The starting design was a nanobody (VHH) modelled against a NIPSNAP family protein from Dickeya, with its binding loops spread over a patch of helices, strands and loops.

Target sequence: MMSVFQLRTYTLKTAAAASQYAEIWYRHIESLKLFHIATHGVFRPQENDRQVVALVSYADGVDIQATTLAYMSSDAFHADMAGFEMAMIENVEETQLVALPASPLQ

Starting nanobody: DVQLVESGGGLVQPGGSLRLSCVASGFTFMYFIMGWVRQAPGKGLEWVSEIFGGRDISYADSVKGRFAISRDNAKNTLYLQMNRLKPEDTAVYYCARGEIRLGLFDYAGQGTQVTVSS

Numbering runs sequentially along each chain, not by an antibody scheme. The binder's Met30, Tyr31, Phe32, Ile33 and Phe52 covered a largely hydrophobic surface that included target Leu69, Met72, Phe77, Met86 and Val92. Around it, binder Arg55 and Asp106 formed salt bridges with target Asp75 and Lys13, respectively. All structures and binding outcomes here were computed, not measured.

## Design 1: Met30 to Ile, Tyr31 to Phe

This variant behaved in the model as a much poorer binder than the start. Ile30 kept target Thr68 and Leu69 but lost Gln65 and Met72. Phe31 retained the ring's packing and added target Arg8, but had no hydroxyl to hydrogen-bond with Glu94. Elsewhere, binder Arg55 gained target His78, while Phe32 lost target Ile89 and the Asp106 salt bridge disappeared. The missing hydroxyl was a plausible cause, though neither substitution was isolated.

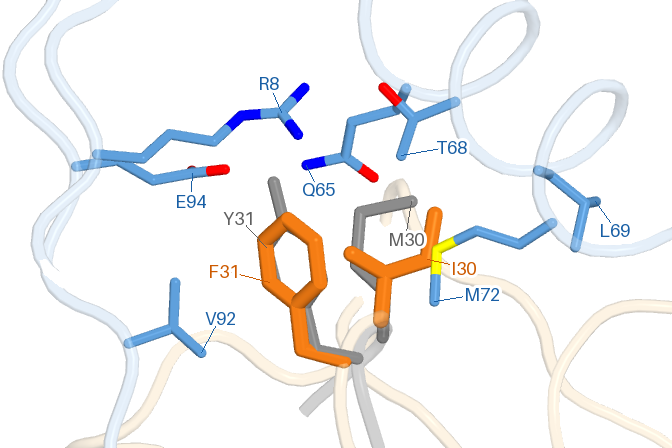
Tyr31 to Phe and Met30 to Ile near target Leu69, Met72 and Glu94, with old side chains gray, new ones orange and target residues blue. Each close-up shows one of several predicted models, with close polar atoms joined by dashes; the text counts only contacts that most of the models share.

## Design 2: Tyr31 to Gly, Phe52 to Gly

The predicted effect on binding was severely detrimental, and no reliable pose emerged. Tyr31 had covered target Thr68, Met72, Val92 and Glu94, while Phe52 had lain against Met72, Phe77 and Met86. Removing both rings probably hollowed out the hydrophobic core of the interface.

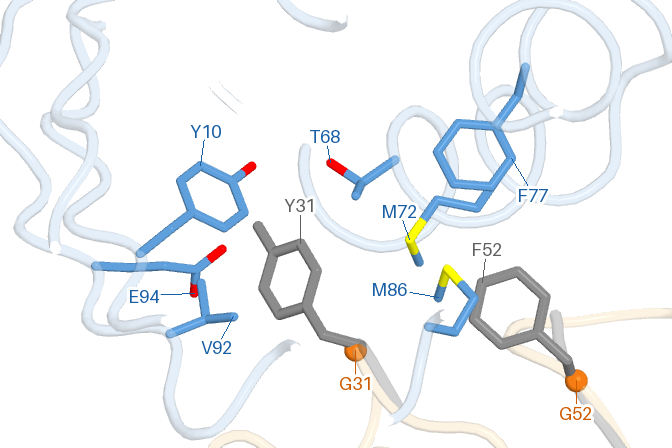
Tyr31 to Gly and Phe52 to Gly, overlaid on the earlier pose near target Met72, Phe77 and Val92.

## Design 3: Gly54 to Glu, Arg55 to Tyr

This variant was predicted to bind far less avidly than the start, and its placement was uncertain. Both original residues had hydrogen-bonded to target Ser73, and Arg55 had paired with Asp75. Tyrosine cannot supply that positive charge, which may have been the larger problem.

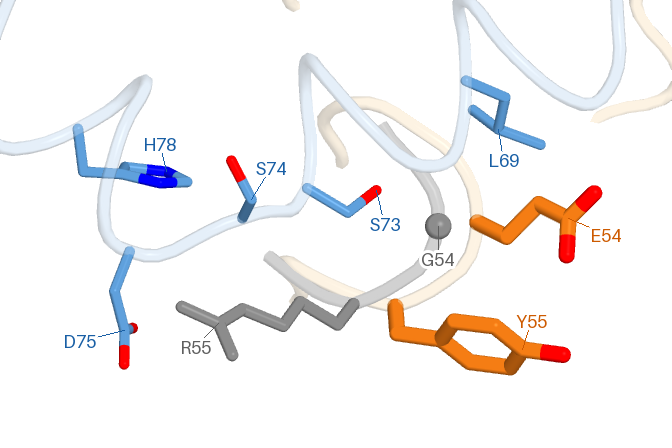
Arg55 to Tyr and Gly54 to Glu, overlaid on the earlier pose near target Ser73 and Asp75.

## Design 4: Arg55 to Asp, Glu99 to Trp

The modelled variant behaved as a badly compromised binder, without a dependable pose. Aspartate put a negative charge where Arg55 had met target Asp75, so repulsion was plausible. Tryptophan may also have been too large where Glu99 had touched target Ala87.

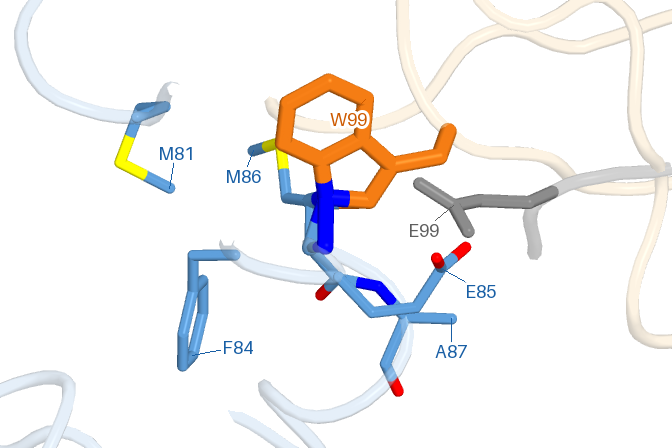
Glu99 to Trp near target Glu85, Met86 and Ala87.

## Design 5: Gly53 to Phe

The computed effect of this substitution was strongly unfavorable. Gly53 had only grazed target Leu69 and Ser73, and the variant could not be placed with confidence. The likeliest reading was that the gap beside this target helix was too small for a ring.

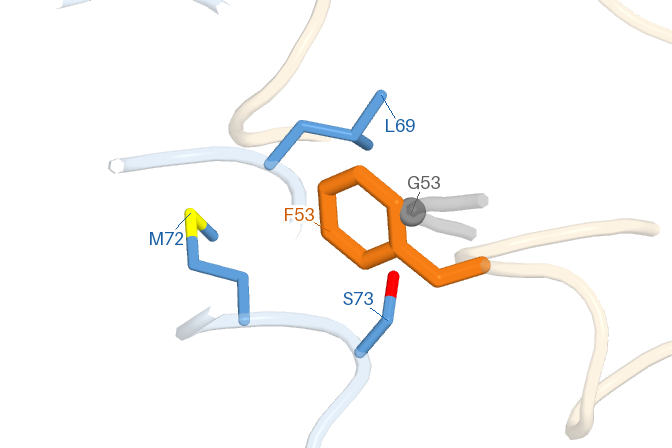
Gly53 to Phe near target Leu69, Met72 and Ser73.

## Design 6: Thr28 to Tyr, Gly53 to Arg

This variant was expected to bind much more weakly than the start. Thr28 had hydrogen-bonded to the backbone of target Val92. Tyrosine may have overshot that partner while arginine crowded position 53, but there was no trustworthy pose to check.

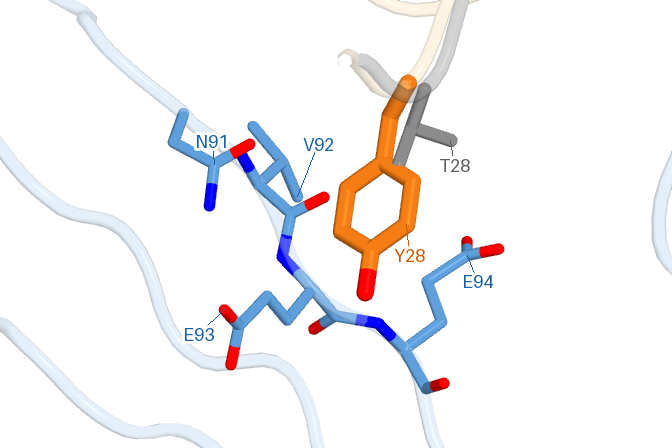
Thr28 to Tyr, overlaid on the earlier pose near target Val92 and Glu94.

## Design 7: Tyr31 to Pro, Gly54 to Ala, Arg55 to Lys, Asp56 to Tyr

In the model, this variant was a far worse binder with no clear placement. Proline removed the ring and hydroxyl that had met target Glu94, and the other substitutions altered the loop holding target Ser73, Asp75 and His78. Keeping a positive charge at 55 was not enough to rescue the combination.

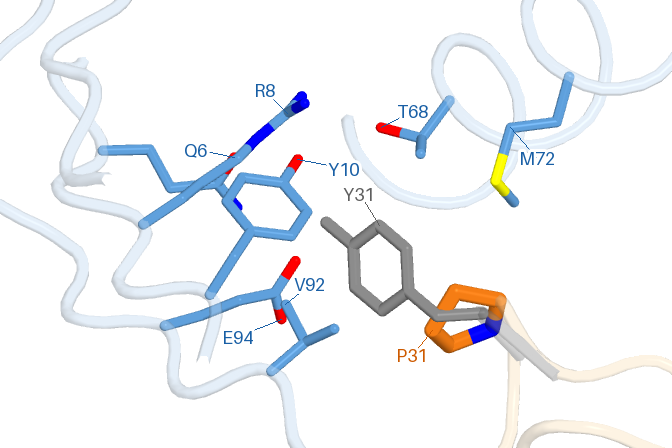
Tyr31 to Pro, overlaid on the earlier pose near target Met72, Val92 and Glu94.

## Design 8: Leu102 to Arg

The predicted effect on binding was favorable, and this became the best design so far. Leu102 had made no lasting contact, whereas Arg102 formed a salt bridge with target Glu85. Binder Glu99 also gained a hydrogen bond to the backbone of target Ala87. Since Glu99 sat close to the similarly charged Glu85, the arginine may have eased their repulsion as well.

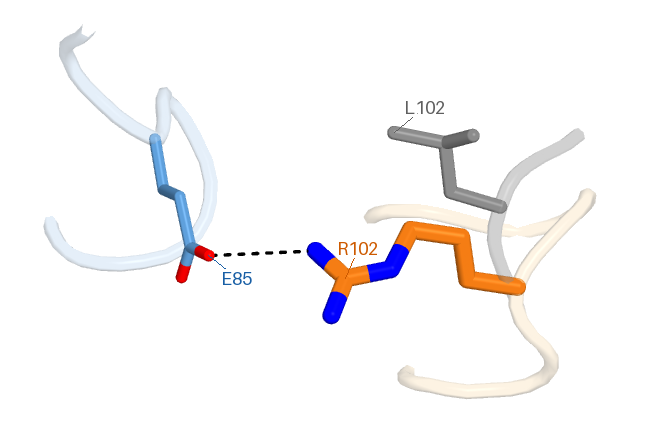
Leu102 to Arg near target Glu85.

## Design 9: Met30 to Leu

Built on the Arg102 design, this variant was predicted to bind about as well as its parent. Leu30 kept target Thr68, Leu69 and Met72 and gave up only Gln65. A similarly sized hydrophobic side chain apparently did the same job, and Met30 stayed.

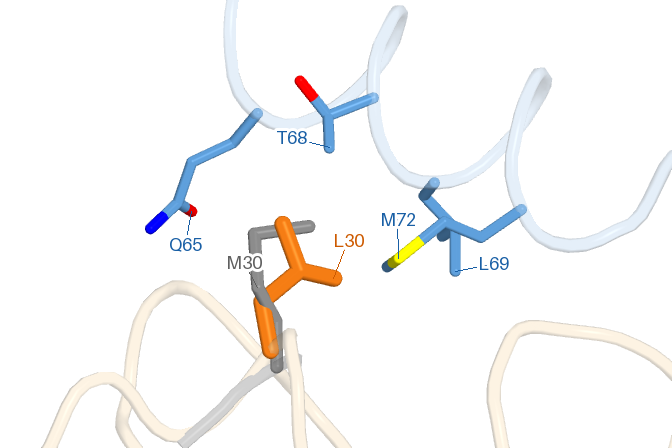
Met30 to Leu near target Gln65, Thr68, Leu69 and Met72.

## Design 10: Ile33 to Leu, Phe52 to Ile, Gly54 to Thr, Glu99 to Val

This variant was modelled as a far weaker binder than the best design so far, with no convincing pose. Ile33 and Phe52 had shared target Met86, while Gly54 and Glu99 had hydrogen-bonded to target Ser73 and Ala87. Poorer packing around Met86 was one possible cause among several.

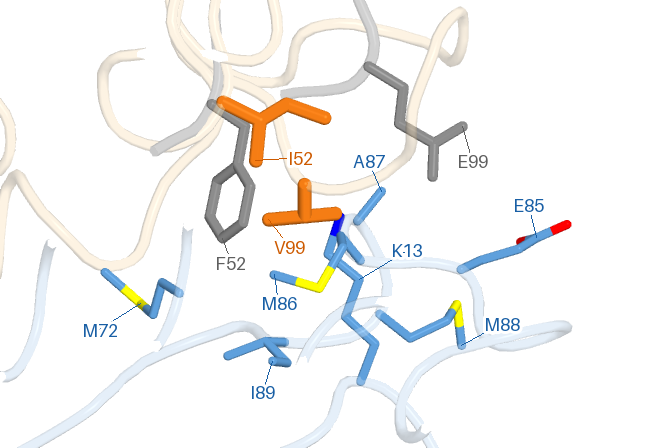
Glu99 to Val and Phe52 to Ile, overlaid on the earlier pose near target Met72, Met86 and Ala87.

## Design 11: Met30 to His, Tyr31 to Asp

The computed effect was highly detrimental and left the pose in doubt. Both original side chains had rested on target Thr68 and Met72, a surface that probably suited polar replacements poorly. Asp31 would also have brought a negative charge toward target Glu94.

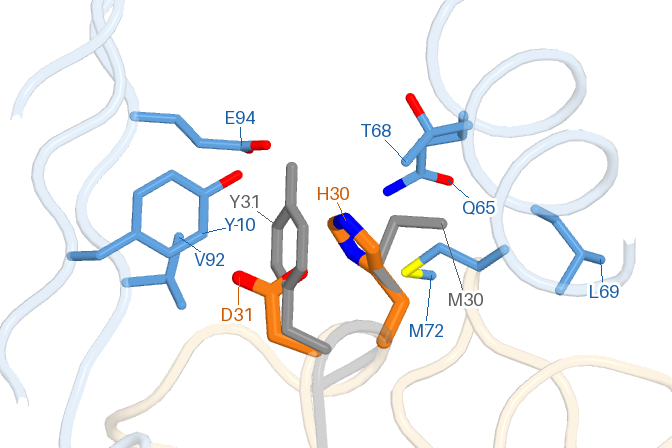
Tyr31 to Asp and Met30 to His, overlaid on the earlier pose near target Thr68, Met72 and Glu94.

## Design 12: Thr28 to Asn, Gly53 to Ala

This variant was predicted to bind more avidly than the best design so far. Position 28 traded its hydrogen bond to the target Val92 backbone for one to Glu94, and Ala53 settled against target Met72. A methyl group seemed to fit where phenylalanine had not, although either substitution could have supplied the gain. Both were carried forward with Arg102.

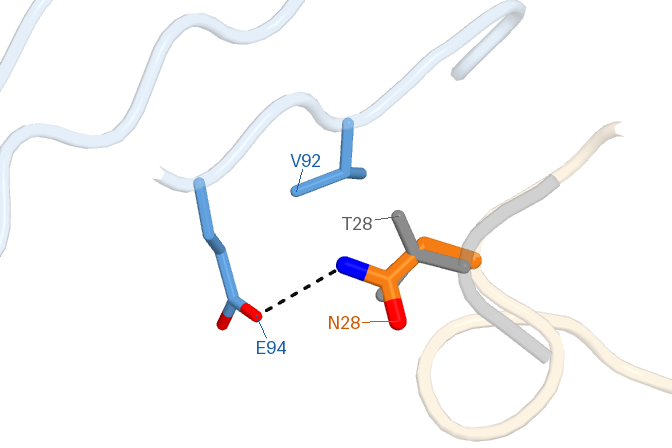
Thr28 to Asn near target Val92 and Glu94.

## Design 13: Tyr31 to Asn, Arg55 to Ser, Glu99 to Tyr, Asp106 to Trp

The modelled variant behaved as a severely impaired binder and could not be positioned reliably. It removed the Tyr31 ring, the charges pairing with target Asp75 and Lys13, and the carboxylate that by then bonded to the backbone of target Met86 and Ala87. Any of these losses could have mattered.

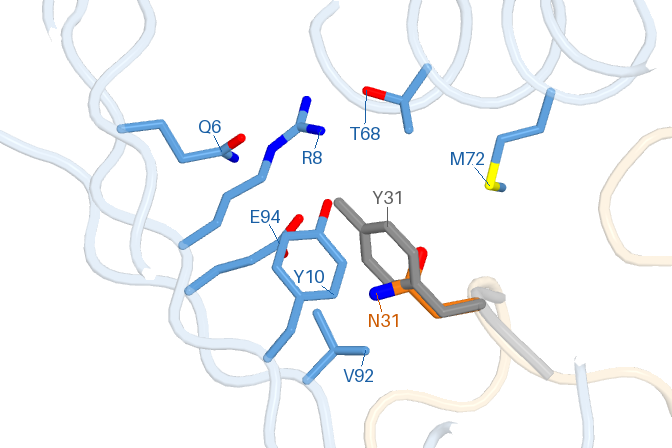
Tyr31 to Asn, overlaid on the earlier pose near target Met72, Val92 and Glu94.

## Design 14: Asp56 to Leu

The predicted effect was detrimental, though less drastic than the earlier losses. Leu56 touched target Ser73 and His78 but could not keep aspartate's hydrogen bond to His78. Binder Phe52 also reached His78, yet Gly54 and Arg55 lost their hydrogen bonds to Ser73, and the salt bridge to target Asp75 broke. The extra packing apparently did not repay the loss of that polar network.

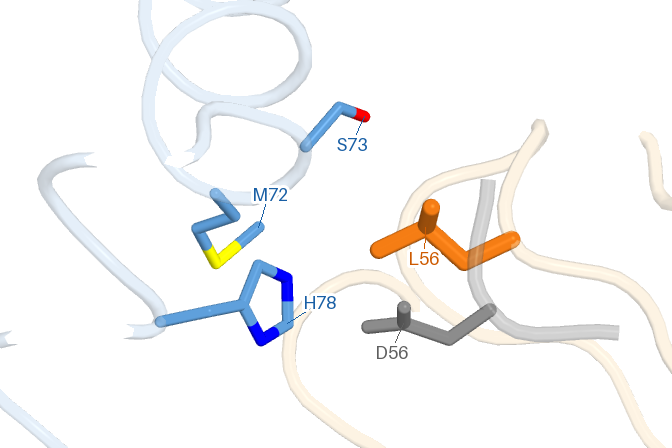
Asp56 to Leu near target Met72, Ser73 and His78.

## Design 15: Tyr31 to Gln, Asp56 to Glu

This variant was expected to bind far less avidly than the best design so far, and no credible pose was found. Glutamate kept the charge beside target His78 but added length. Glutamine can form hydrogen bonds, yet probably could not replace a flat ring against target Met72 and Val92.

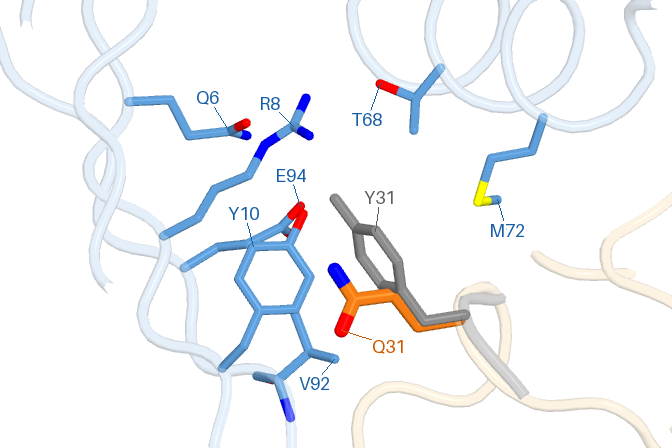
Tyr31 to Gln, overlaid on the earlier pose near target Met72, Val92 and Glu94.

## Design 16: Met30 to Ile, Gly54 to Glu, Ile100 to Pro, Phe105 to Thr

This variant behaved in the model as an improved binder, and all four substitutions were kept. Met30 had by then touched only target Gln65 and Thr68, and Ile30 added Leu69. Glu54 reached Leu69 too, keeping its backbone hydrogen bond to target Ser73, and the binder's own Asn73 joined them on Leu69. Positions 100 and 105 had no persistent contacts before or after, so any contribution from them went unexplained.

Better coverage of Leu69 was a reasonable explanation, though no substitution was isolated. The result also suggested that Phe31 and Tyr55 had been the liabilities in designs 1 and 3.

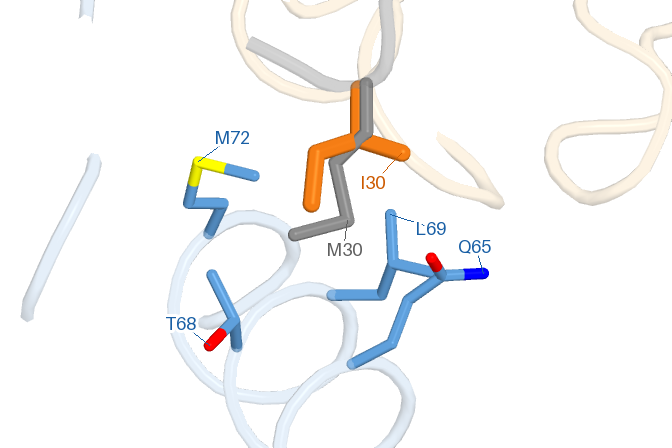
Met30 to Ile near target Gln65, Thr68 and Leu69.

## Design 17: Asn28 to Glu, Ile30 to Val, Tyr31 to His, Leu104 to Val

The computed effect was sharply negative, with no well-defined pose. Asn28 and Tyr31 had both hydrogen-bonded to target Glu94, which Glu28 might instead have repelled. The shorter valines may also have thinned the packing, at 30 against target Leu69 and at 104 against target Glu85 and Ala87.

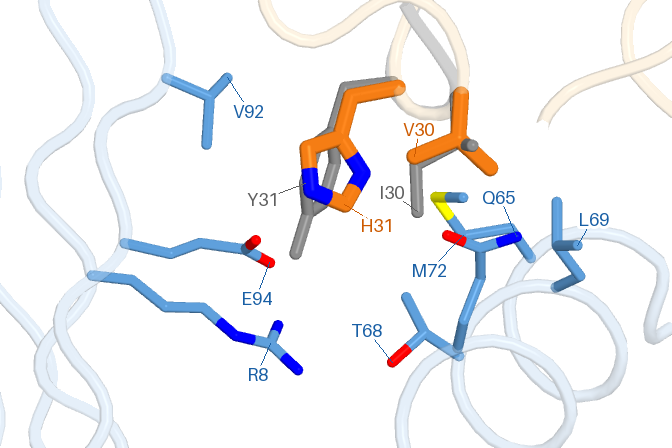
Tyr31 to His and Ile30 to Val, overlaid on the earlier pose near target Thr68, Leu69 and Glu94.

## Design 18: Ala53 to Met

This variant was predicted to bind much less tightly than the best design so far. Met53 kept target Met72 and exchanged Ser73 for Leu69, but binder Ile30, Tyr31 and Phe32 lost target Gln65, Thr68 and Asn91, respectively. New contacts from binder Phe52, Arg55 and Arg102 to target His78, Ser74 and Glu85 did not compensate. The longer side chain probably wedged the neighboring loop out of position.

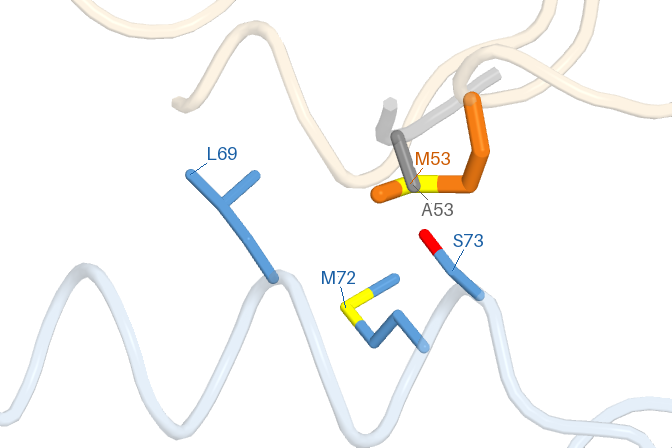
Ala53 to Met near target Leu69, Met72 and Ser73.

## Design 19: Asp56 to Gly

The predicted effect on binding was neutral, and Asp56 stayed. In this background neither aspartate nor glycine held a steady contact, and the only loss was binder Asn73 against target Leu69. Unlike in design 14, there was no bond to target His78 left to lose, which may explain the tolerance.

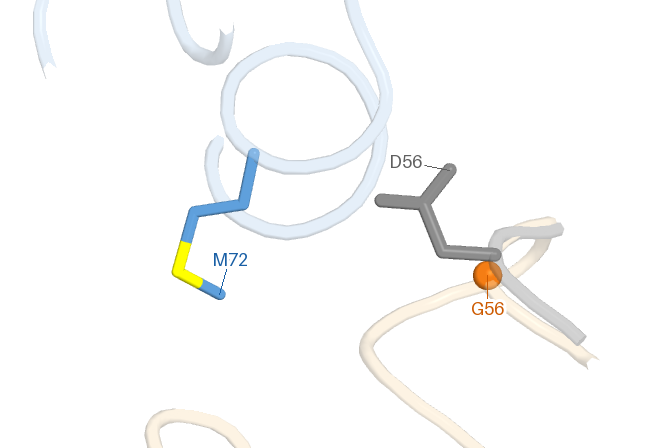
Asp56 to Gly near target Met72.

## The resulting nanobody

Design 16 was the best overall and was predicted to bind far better than the start. It carried Thr28 to Asn, Met30 to Ile, Gly53 to Ala, Gly54 to Glu, Ile100 to Pro, Leu102 to Arg and Phe105 to Thr.

Final sequence: DVQLVESGGGLVQPGGSLRLSCVASGFNFIYFIMGWVRQAPGKGLEWVSEIFAERDISYADSVKGRFAISRDNAKNTLYLQMNRLKPEDTAVYYCARGEPRRGLTDYAGQGTQVTVSS

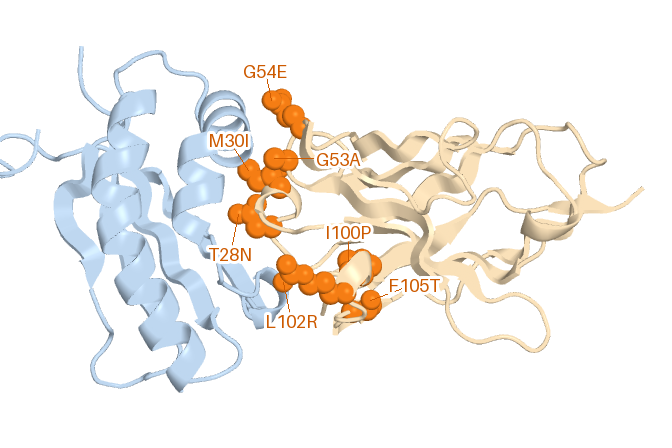
The whole final complex, with the target pale blue, the binder pale orange and side chains that differ from the start as orange spheres.

Against this target, the predictions favored an aromatic core, with binder Tyr31 on target Met72, Val92 and Glu94, Phe32 along target Ile89 to Val92, and Phe52 beside Ile33 on target Met86. Every design replacing Tyr31 or Phe52 fared far worse, though always with other substitutions present. Binder position 30 suited a medium-sized hydrophobic residue, and 53 a small one such as alanine.

Around that core, they favored polar partners: binder Asn28 for target Glu94, Arg55 for Ser73 and Asp75, Asp106 for Lys13, and Arg97 and Glu99 for the target backbone. Arg102 near target Glu85 helped when introduced, although its salt bridge did not persist in the final model. The changes they argued against were bulk at 53, leucine at 56, loss of the positive charge at 55, and removal of the Phe52 ring or of Tyr31's ring or hydroxyl.